The target is the ATP-binding protein of a hemin ABC transporter from the Bacteroidota/Chlorobiota group.

Target sequence: MFRRRCWWRRPPRCARGLFALTSGNGVALLSVDRLSVTLDGHTILRDVGFEVAAGQWVGILGPNGAGKTTLLRAIGGHIPFEGEVRLRGTPIEAMSAQEQARAQAFVRQARSLTFDFAVEEFVLLGRAPQRGWLQPYRESDRERVREALARVELEGFATRSVLSLSGGEMQRVFLAQALVQGADLLLLDEPTAHLDVHYQFSFMEQIRAQAEAGRTVLAVGHDLELAARYADRLLLIADGELRAQGPPASVLTPERIASVFGVRVALDQHPDGTLRIDYLGPVSSSDENRVPG

Starting minibinder: MKSDFKPPPIAEIEGAAKEILKIIPDEVPEHLKKIKKNILSKIDEFLEKVENTDFAKGDADLEQDIYLIGMEAVLLYHRFKAEE

Structure prediction before any mutation:
């Protein structure tokens, strides 16, 4: 059985297949079943269910206020939820903090720091979730930091001040901190929203390199084309519900984009075969009353 | 509901601030005093934001804020211990 090219735009995808075969519990690394979240009496998410296979990059899209960040934080164990979230078959509520830290890591958005730390000192904190915040670092931890910095193209930055970094460099330092944790699943909440376009692409390429090396990625995106370019599958969330999931081309249709995001589009392909979205304008009042289809 | 649904991000967030305060030394050398003062000021500003936020439990910016404050406090702790 042969495909002419990988429909996910980047052949080959060998590392993903290898991780799926070596997981030992089938193909799903993350399983979310009937997940619901209520905050301050308001239901934010209702009956959300999906799976993420080892080595996959899954993107989460939806309008602001749809529940995307809440979904990611529930999966990350940061907020209470109803239903089940399992990592490699184990409910996250049954996992110790050290077990969760080995299974999943947040890539945090870069923020300004207030005083002069070396990059190495900051990246070493990525070991804290597994070892404790106040434990002395081992030489093996420092070696992991050097390896992580090399992976994000910051080799030689270990002694640099965090205050001297550009925004793009600082975001790569946060990625290195998450990589030092060593978790199989990376969770990202709009990691490029505040970056210039060049840095958005360069950061997404670094995340793709991690996915091609076998890491699993679950990322909330802000840009439809960017998400379609990098993700293997998309989840479309609206009004707290999962409305569609699958390959980007099956999820992002003109009708669904109009109904969920309120914008008319035409779909095409860039020369490299990735999805192109031509934004035509907002849905008018008369268009809103039209039956799709 | 099948489990005890334990609230609230406000209580957990304030608990994190209390844990962070515990690791900040009562007395620090002169060269660390400005750093300590800045961290304490950020904790005060954070707690004020929590009081003024209806959905602090679900607020990603507040969670990110306390995480970064915690990281700076841990870095202060390590520098203080290295000089002990």
């Amino acid at each position: 059985m042969f495909r002419r090219r990988c429909w996910w735009r980047r052949p080959p995808r060998c590392a993903r297949g290898l991780f799926a075969l070596t997981s030992g519990n089938g193909v799903a690394l993350l399983s979310v079943d009937r997940l619901s979240v209520t905050l301050d009496g308001h239901t934010i998410l209702r009956d959300v269910g999906f799976e993420v296979a080892a080595g996959q990059w899954v993107g989460i899209l939806g309008p602001n206020g749809a529940g995307k960040t809440t979904l990611l934080r529930a999966i990350g164990g940061h907020i209470p939820f109803e239903g089940e979230v399992r990592l490699r078959g184990t409910p996250i509520e049954a996992m110790s903090a050290q077990e969760q830290a080995r299974a999943q890591a947040f890539v945090r958005q870069a923020r300004s720091l207030t005083f002069d730390f070396a990059v190495e000192e900051f990246v070493l904190l990525g070991r804290a979730p597994q070892r404790g915040w106040l434990q002395p670092y081992r030489e093996s931890d420092r070696e992991r930091v050097r390896e992580a910095l090399a992976r994000v193209e910051l080799e030689g930055f270990a002694t640099r001040s965090v205050l001297s970094l550009s925004g793009g460099e600082m975001q790569r330092v946060f990625l290195a901190q998450a990589l030092v944790q060593g978790a199989d699943l990376l969770l990202l909440d709009e990691p490029t929203a505040h970056l210039d376009v060049h840095y958005q692409f360069s950061f997404m390429e670094q995340i793709r390199a991690q996915a091609e090396a076998g890491r699993t990625v679950l990322a909330v995106g802000h840009d439809l084309e960017l998400a379609a370019r990098y993700a293997d599958r998309l989840l479309l969330i609206a009004d707290g519900e999962l409305r569609a999931q699958g390959p980007p081309a099956s999820v992002l249709t003109p009708e669904r984009i109009a109904s969920v995001f309120g914008v008319r589009v035409a779909l095409d392909q860039h020369p490299d075969g990735t999805l192109r979205i031509d934004y035509l304008g907002p849905v008018s009042s008369s268009d809103e009353n039209r039956v799709p289809g | 509901m099948k489990s005890d649904f334990k609230p609230p991000p406000i209580a957990e967030i304030e608990g994190a601030a209390k844990e962070i305060l515990k690791i900040i030394p009562d007395e620090v050398p002169e060269h660390l005093k400005k750093i300590k003062k800045n961290i304490l000021s950020k904790i005060d500003e954070f707690l004020e934001k929590v009081e003024n936020t209806d959905f602090a439990k679900g607020d990603a910016d507040l969670e990110q804020d306390i995480y970064l404050i915690g990281m700076e406090a841990v870095l202060l702790y390590h520098r203080f211990k290295a000089e002990e």

All structures here are modelled, and every effect on binding is an estimate that no experiment has checked.

K57R+D61N+E63T is predicted to bind about as well as the starting design, which remains the running best. The binder's Asp61 and Glu63 form salt bridges with target Arg111 and Arg73, respectively, and Asn61 and Thr63 keep those partners through hydrogen bonds. Position 63 loses target His78, while the new Arg57 only grazes Arg73. Neutral hydrogen bonds seem able to stand in for these charge pairs.

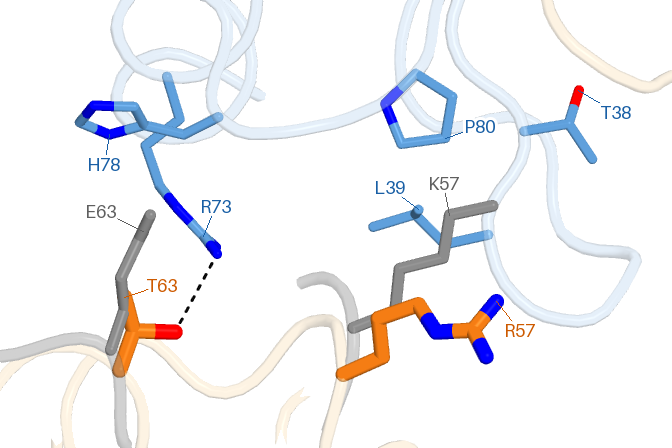
E63T and K57R near target Leu39, Arg73 and His78, with old side chains in gray, new ones in orange and target residues in blue. These views use one predicted model apiece and draw its polar contacts as dashes; the description keeps to bonds found in a majority of the models.

D59K+E72Y makes no real difference in silico and is set aside. Like the glutamate before it, Tyr72 in the binder's third helix hydrogen-bonds to the backbone of target Thr114 and lies against Phe115 and Phe117. It also reaches target Phe122 as the pose shifts, so this aromatic patch apparently has no need for an acid. Loop position 59 gives up only a faint contact with target Arg73.

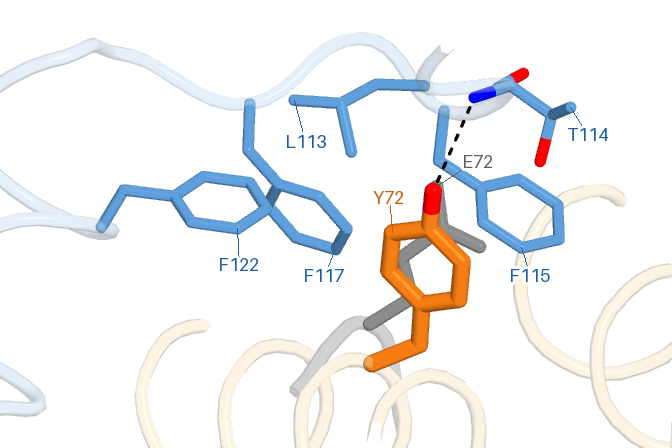
E72Y with target Thr114, Phe115, Phe117 and Phe122.

With K57F+D59E+D61E, the modelled interaction is about unchanged, and the running best stays. On the binder, Phe57 finds no lasting partner, Glu59 merely brushes the target, and Glu61 loses the salt bridge to target Arg111 despite keeping its charge. That bridge looks dispensable, perhaps because binder Asp65 also pairs with Arg111.

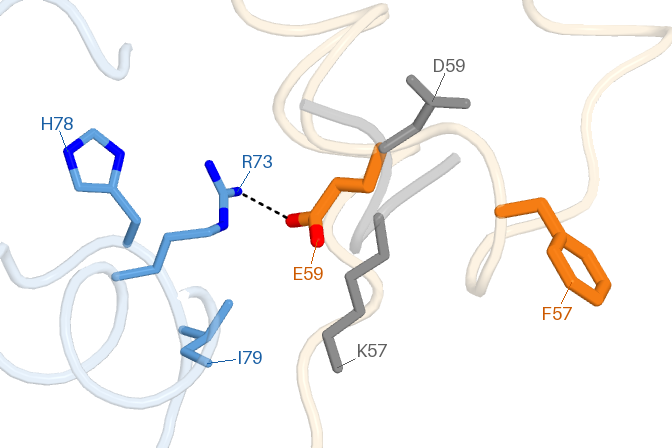
K57F and D59E near target Arg73, His78 and Ile79, with the old binder laid onto the new pose.

F55H+D61I+G70N is predicted to be harmless but brings no gain, so it is not kept. Binder His55 meets target Asp40 and hydrogen-bonds to it, which the phenylalanine ring cannot do. Meanwhile, Ile61 gives up the bridge to target Arg111, and Asn70 stays as marginal to target Trp133 as the glycine. The gains and losses may simply cancel.

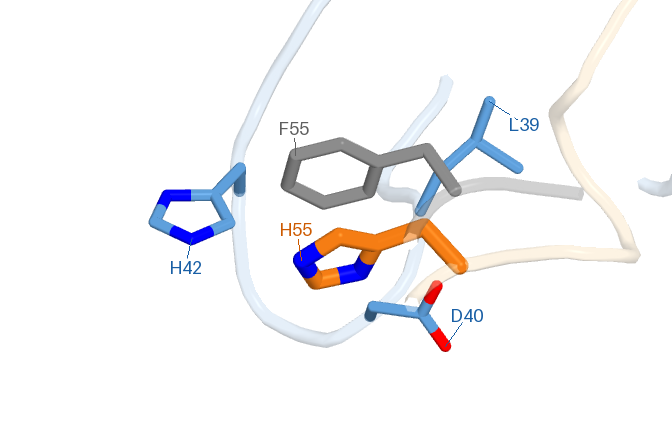
F55H beside target Leu39, Asp40 and His42.

E12Q+L68I performs level with the running best in silico and is also left behind. Binder position 12 has no stable target contact as either glutamate or glutamine. Ile68 sits against target Arg111 and Phe174 just as leucine does, as one might expect from two hydrophobic side chains of equal size.

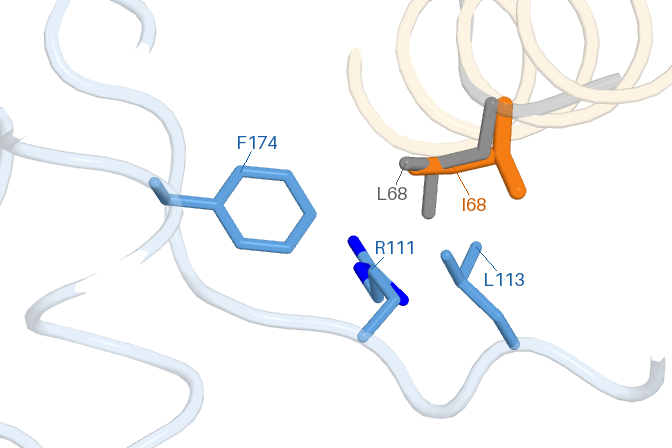
L68I with target Arg111, Leu113 and Phe174.

F55R+E63K+E72D is predicted to bind far more weakly and is dropped. Binder Lys63 puts a positive charge where glutamate pairs with target Arg73, and the salt bridge disappears. Asp72, one carbon shorter than glutamate, loses target Thr114 and Phe115 and hardly reaches Phe117. Arg55 finds nothing to hold on the target. Both the charge reversal and the lost reach are plausible causes, but this mutant cannot separate them.

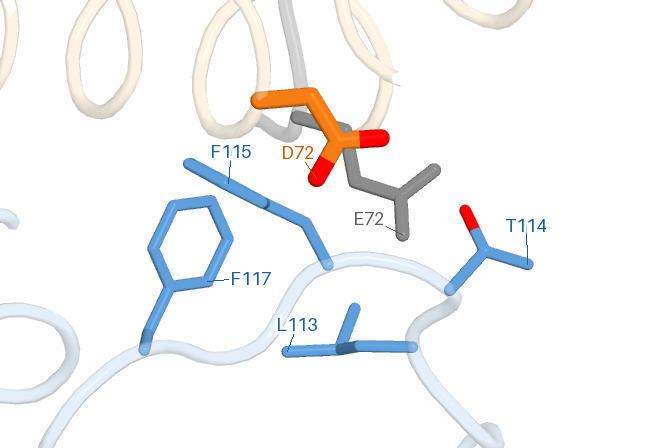
E72D with target Thr114, Phe115 and Phe117.

E63L+Q64N leaves predicted binding roughly where it is, and the starting design stays in place. Binder Leu63 loses the salt bridge to target Arg73 and the hydrogen bond to His78. Shortening Gln64 to asparagine leaves only glancing contact with target Arg108, Gln109 and Arg111. The contacts don't explain why so much can go at no cost, though the result suggests that removing the charge at 63 is easier to tolerate than reversing it.

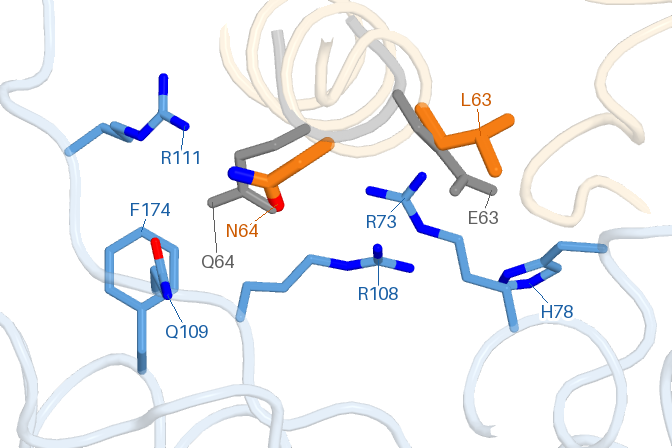
Q64N and E63L among target Arg73, His78, Arg108, Gln109 and Arg111.

N38Q+M71Q+E72Q is predicted to bind more tightly and becomes the running best. In the binder's second helix, Gln38 reaches target Phe115, where the shorter asparagine has no partner. Gln71 keeps methionine's contact with target Leu125 and trades Phe122 for a hydrogen bond to Gln177. Gln72 loses the hydrogen bonds to target Thr114 but stays against Phe115 and Phe117. A neutral amide may be cheaper to bury beside those rings than a carboxylate, although none of the edits can be credited alone.

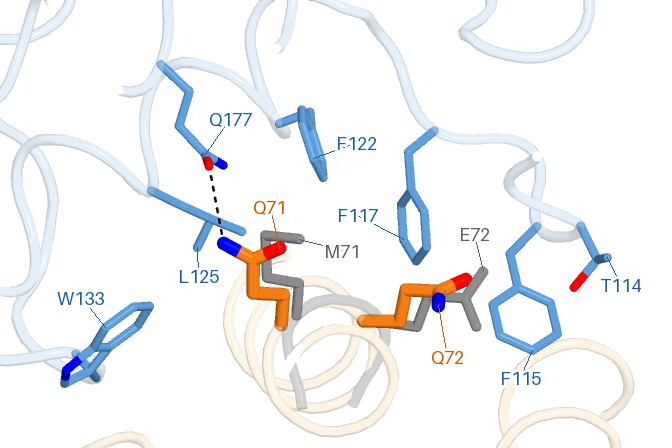
E72Q and M71Q with target Phe115, Phe117, Phe122, Leu125 and Gln177.

Y77E+R79Q is a far poorer predicted binder and is discarded. In the running best, Tyr77 covers target Leu134, while Arg79 forms a salt bridge with target Glu121, hydrogen-bonds to the Asp116 backbone and lies along Phe117. Neither replacement holds on to the target, and the binder adopts a different pose. This end of the third helix probably helps fix its orientation.

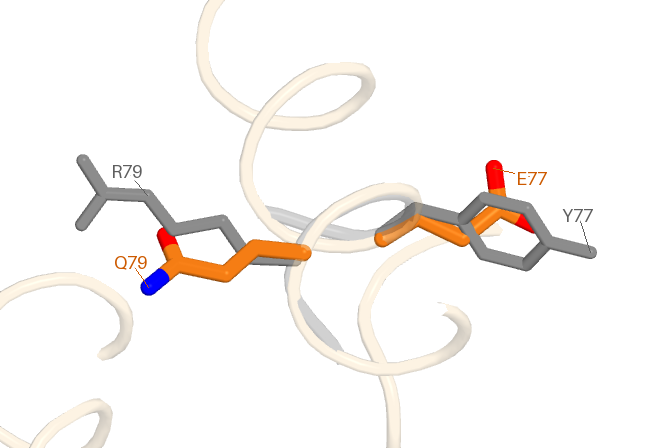
R79Q and Y77E, with the old binder laid onto the new pose and no target residue near enough to draw.

With Q71R+R79N, the modelled interaction gets much weaker, so the running best stands. The mutant cannot be placed reliably on the target, which leaves no new contacts to interpret. Judging from the old ones, binder Asn79 would lack the charge and length to pair with target Glu121, and Arg71 would bring a bulky charged group up to target Leu125.

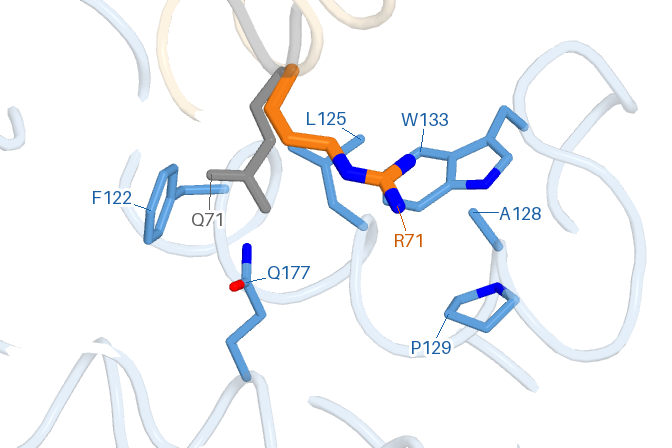
Q71R laid onto the earlier design's pose, near target Phe122, Leu125, Trp133 and Gln177.

P7L+L75V outperforms the running best in silico, and both edits are carried forward. In the binder's N-terminal loop, Pro7 touches target Trp133, whereas Leu7 settles on target His78 and Ile79. The smaller Val75 keeps target Phe117, Glu121 and Leu125 but lets go of Phe122. As the pose shifts, binder Pro9, Glu12 and Ile13 meet target His78, Ala97 and Trp133, respectively, while binder Gln38 and Ile39 leave target Phe115. The benefit may come from this reseating, which brings more of the first helix into the interface.

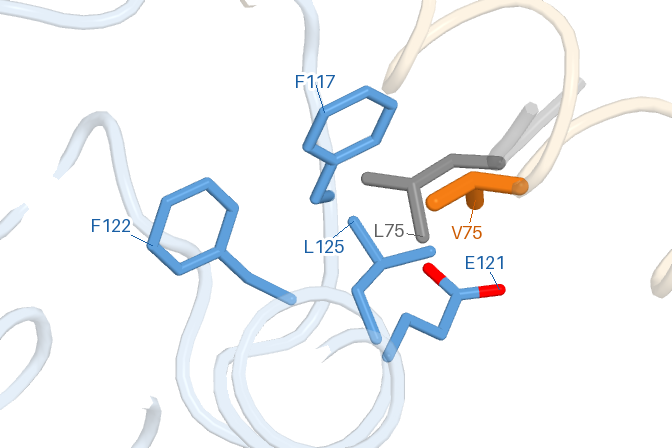
L75V with target Phe117, Glu121, Phe122 and Leu125.

A60K+Q72T+R79E is predicted to be very harmful and is not kept. Binder Glu79 carries the same charge as target Glu121, and both that salt bridge and the hydrogen bond to the Asp116 backbone vanish. The short Thr72 loses target Phe115 and only skims Phe117, and Lys60 loses alanine's contact with target Arg73. Several first-helix contacts go too. Any of the edits could contribute, and the result fits the earlier setbacks involving a shortened residue 72 or a replaced Arg79.

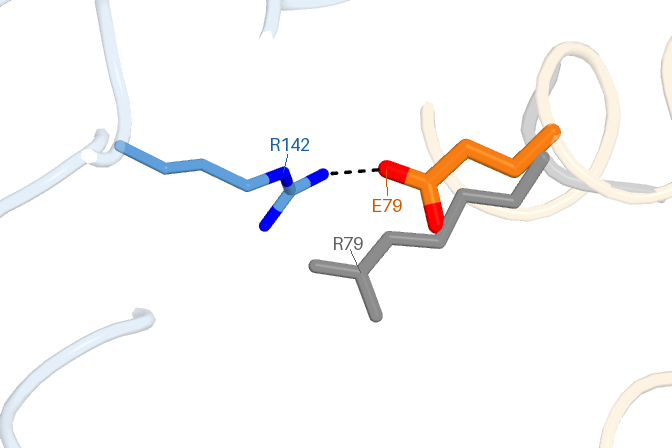
R79E and target Arg142, with the old binder laid onto the new pose.

K57L+E63K underperforms in silico, leaving the running best as it is. Binder Lys63 hydrogen-bonds to the backbone of target His78 but forfeits the salt bridge with Arg73, which also loses its hydrogen bond to the backbone of binder Gly58. Leu57 gives up only light contact with target Leu39 and Asp40. Lysine at 63 has now appeared in two poorer mutants, so a positive charge facing target Arg73 is the likelier problem.

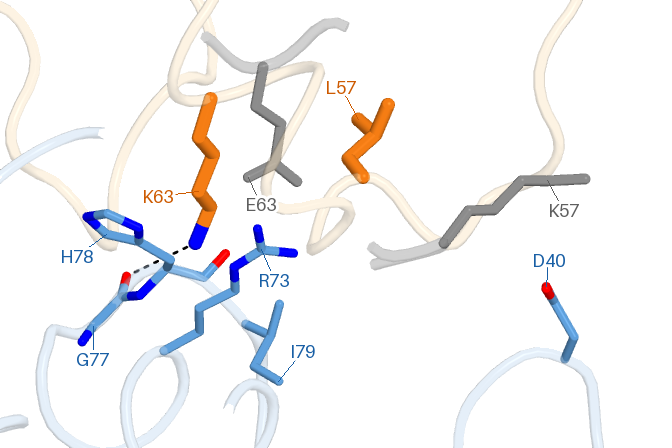
E63K and K57L near target Asp40, Arg73 and His78.

With E12L+A56G, the modelled interaction gets stronger, making this mutant the running best. Binder Leu12 replaces a hydrogen bond to the backbone of target Gln98 with packing against that residue, and it keeps its contact with Ala97. Now that position 12 lies in the interface, a nonpolar side chain may be easier to bury there. Gly56 hardly meets the target but could let its loop relax. Elsewhere, binder Phe5 gains target His78 and binder Asp61 gains a salt bridge to target Arg108, so part of the effect may be indirect.

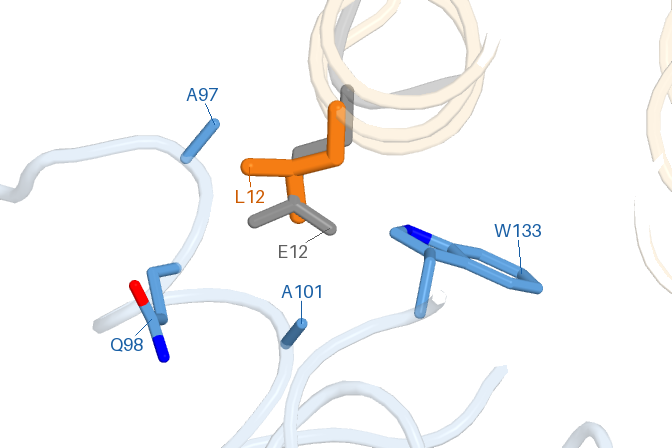
E12L with target Ala97, Gln98, Ala101 and Trp133.

Y77I+H78Y is predicted to bind more weakly and is set aside. Binder Ile77 still rests on target Leu134. His78 of the binder hydrogen-bonds to target Tyr137 and the Trp133 backbone, whereas the larger Tyr78 bonds to the backbones of Leu134 and Gln135. Binder Ala16 and Glu19 also lose contacts with this target loop. Histidine may fit the loop better, but with other contacts gained, the cause is not clear.

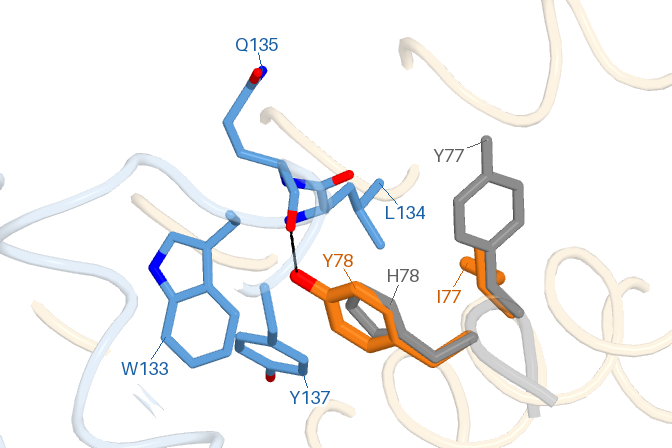
H78Y and Y77I beside target Trp133, Leu134, Gln135 and Tyr137.

F5Y+A60R is a poorer predicted binder, and neither edit is kept. Binder Tyr5 lies on target His78, Ile79 and Pro80, as phenylalanine does. Arg60 leaves target Arg73 for a salt bridge with Asp189, while binder Asp61 and Gln64 lose their polar bonds to target Arg108. A long, positive side chain may disturb this arginine-rich patch by more than its new salt bridge repays, though the added hydroxyl at position 5 could also play a part.

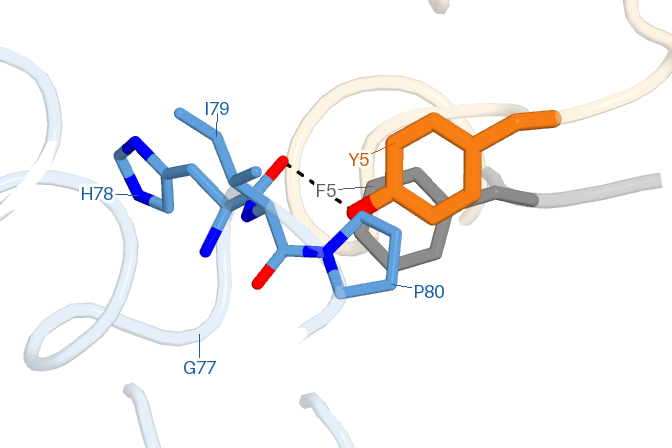
F5Y with target Gly77, His78, Ile79 and Pro80.

L7A+A16I+V75Y is predicted to be harmful, so the running best holds. Binder Ala7 still touches target His78, and Ile16 keeps target Trp133 and Leu134. Tyr75 gains target Phe115 and a hydrogen bond to Glu121 but leaves Leu125. Elsewhere, binder Tyr67 loses target Trp133, and binder His78 loses its hydrogen bond to target Tyr137. Extra bulk at 16 and 75 may unsettle the helices, or alanine may cover too little surface at 7.

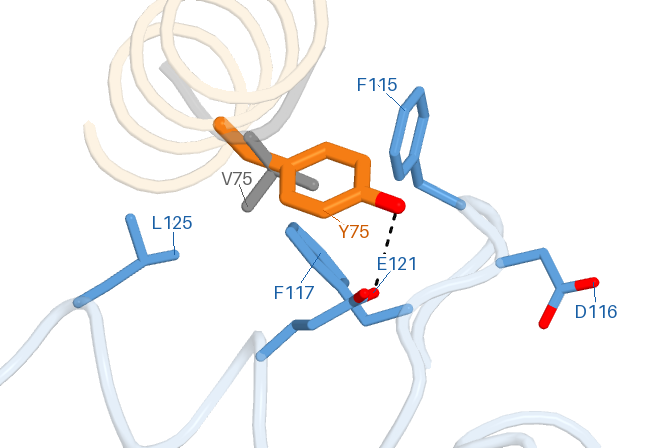
V75Y among target Phe115, Phe117, Glu121 and Leu125.

The best design overall carries P7L+E12L+N38Q+A56G+M71Q+E72Q+L75V. It is a far better predicted binder than the start, and its interface is modelled with confidence.

Final sequence: MKSDFKLPPIALIEGAAKEILKIIPDEVPEHLKKIKKQILSKIDEFLEKVENTDFGKGDADLEQDIYLIGQQAVVLYHRFKAEE

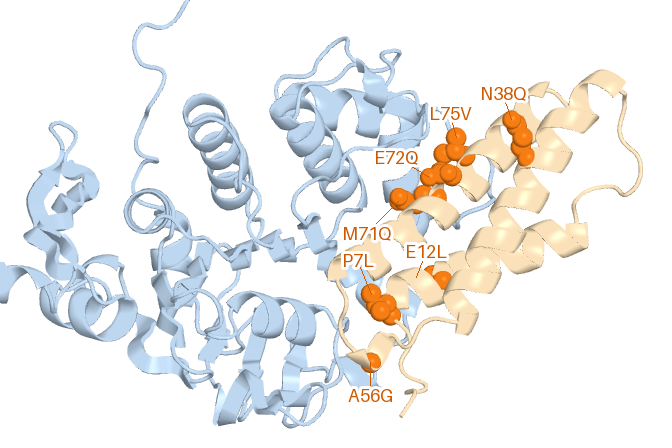
The whole final complex, with the target in pale blue, the binder in pale orange and side chains that differ from the start as orange spheres.

The predictions favor a binder whose third helix spans the target's hydrophobic patch of Phe115, Phe117, Phe122 and Leu125 with uncharged side chains of moderate size: Leu68, Gln71, Gln72, Val74, Val75 and Leu76. Position 72 seems to need reach more than charge, since glutamate, glutamine and tyrosine are all accommodated. At the end of that helix, the favored residues are Arg79, paired with target Glu121, and Tyr77 and His78, set against the target loop from Trp133 to Tyr137.

Facing target Arg73, Arg108 and Arg111, the models favor a small residue at binder position 60 and acidic or neutral ones at 61 and 63, with considerable freedom in which salt bridges form. They also favor nonpolar residues near the binder's N-terminus, with Phe5 and Leu7 on target His78, Leu12 on target Ala97 and Gln98, and Ile13 and Ala16 on target Trp133.

The changes to avoid are all inferred from mutants with several edits. Predicted binding falls in those that replace binder Arg79, shorten position 72, put a positive charge at 60, 63 or 71, or place tyrosine at 75 or 78.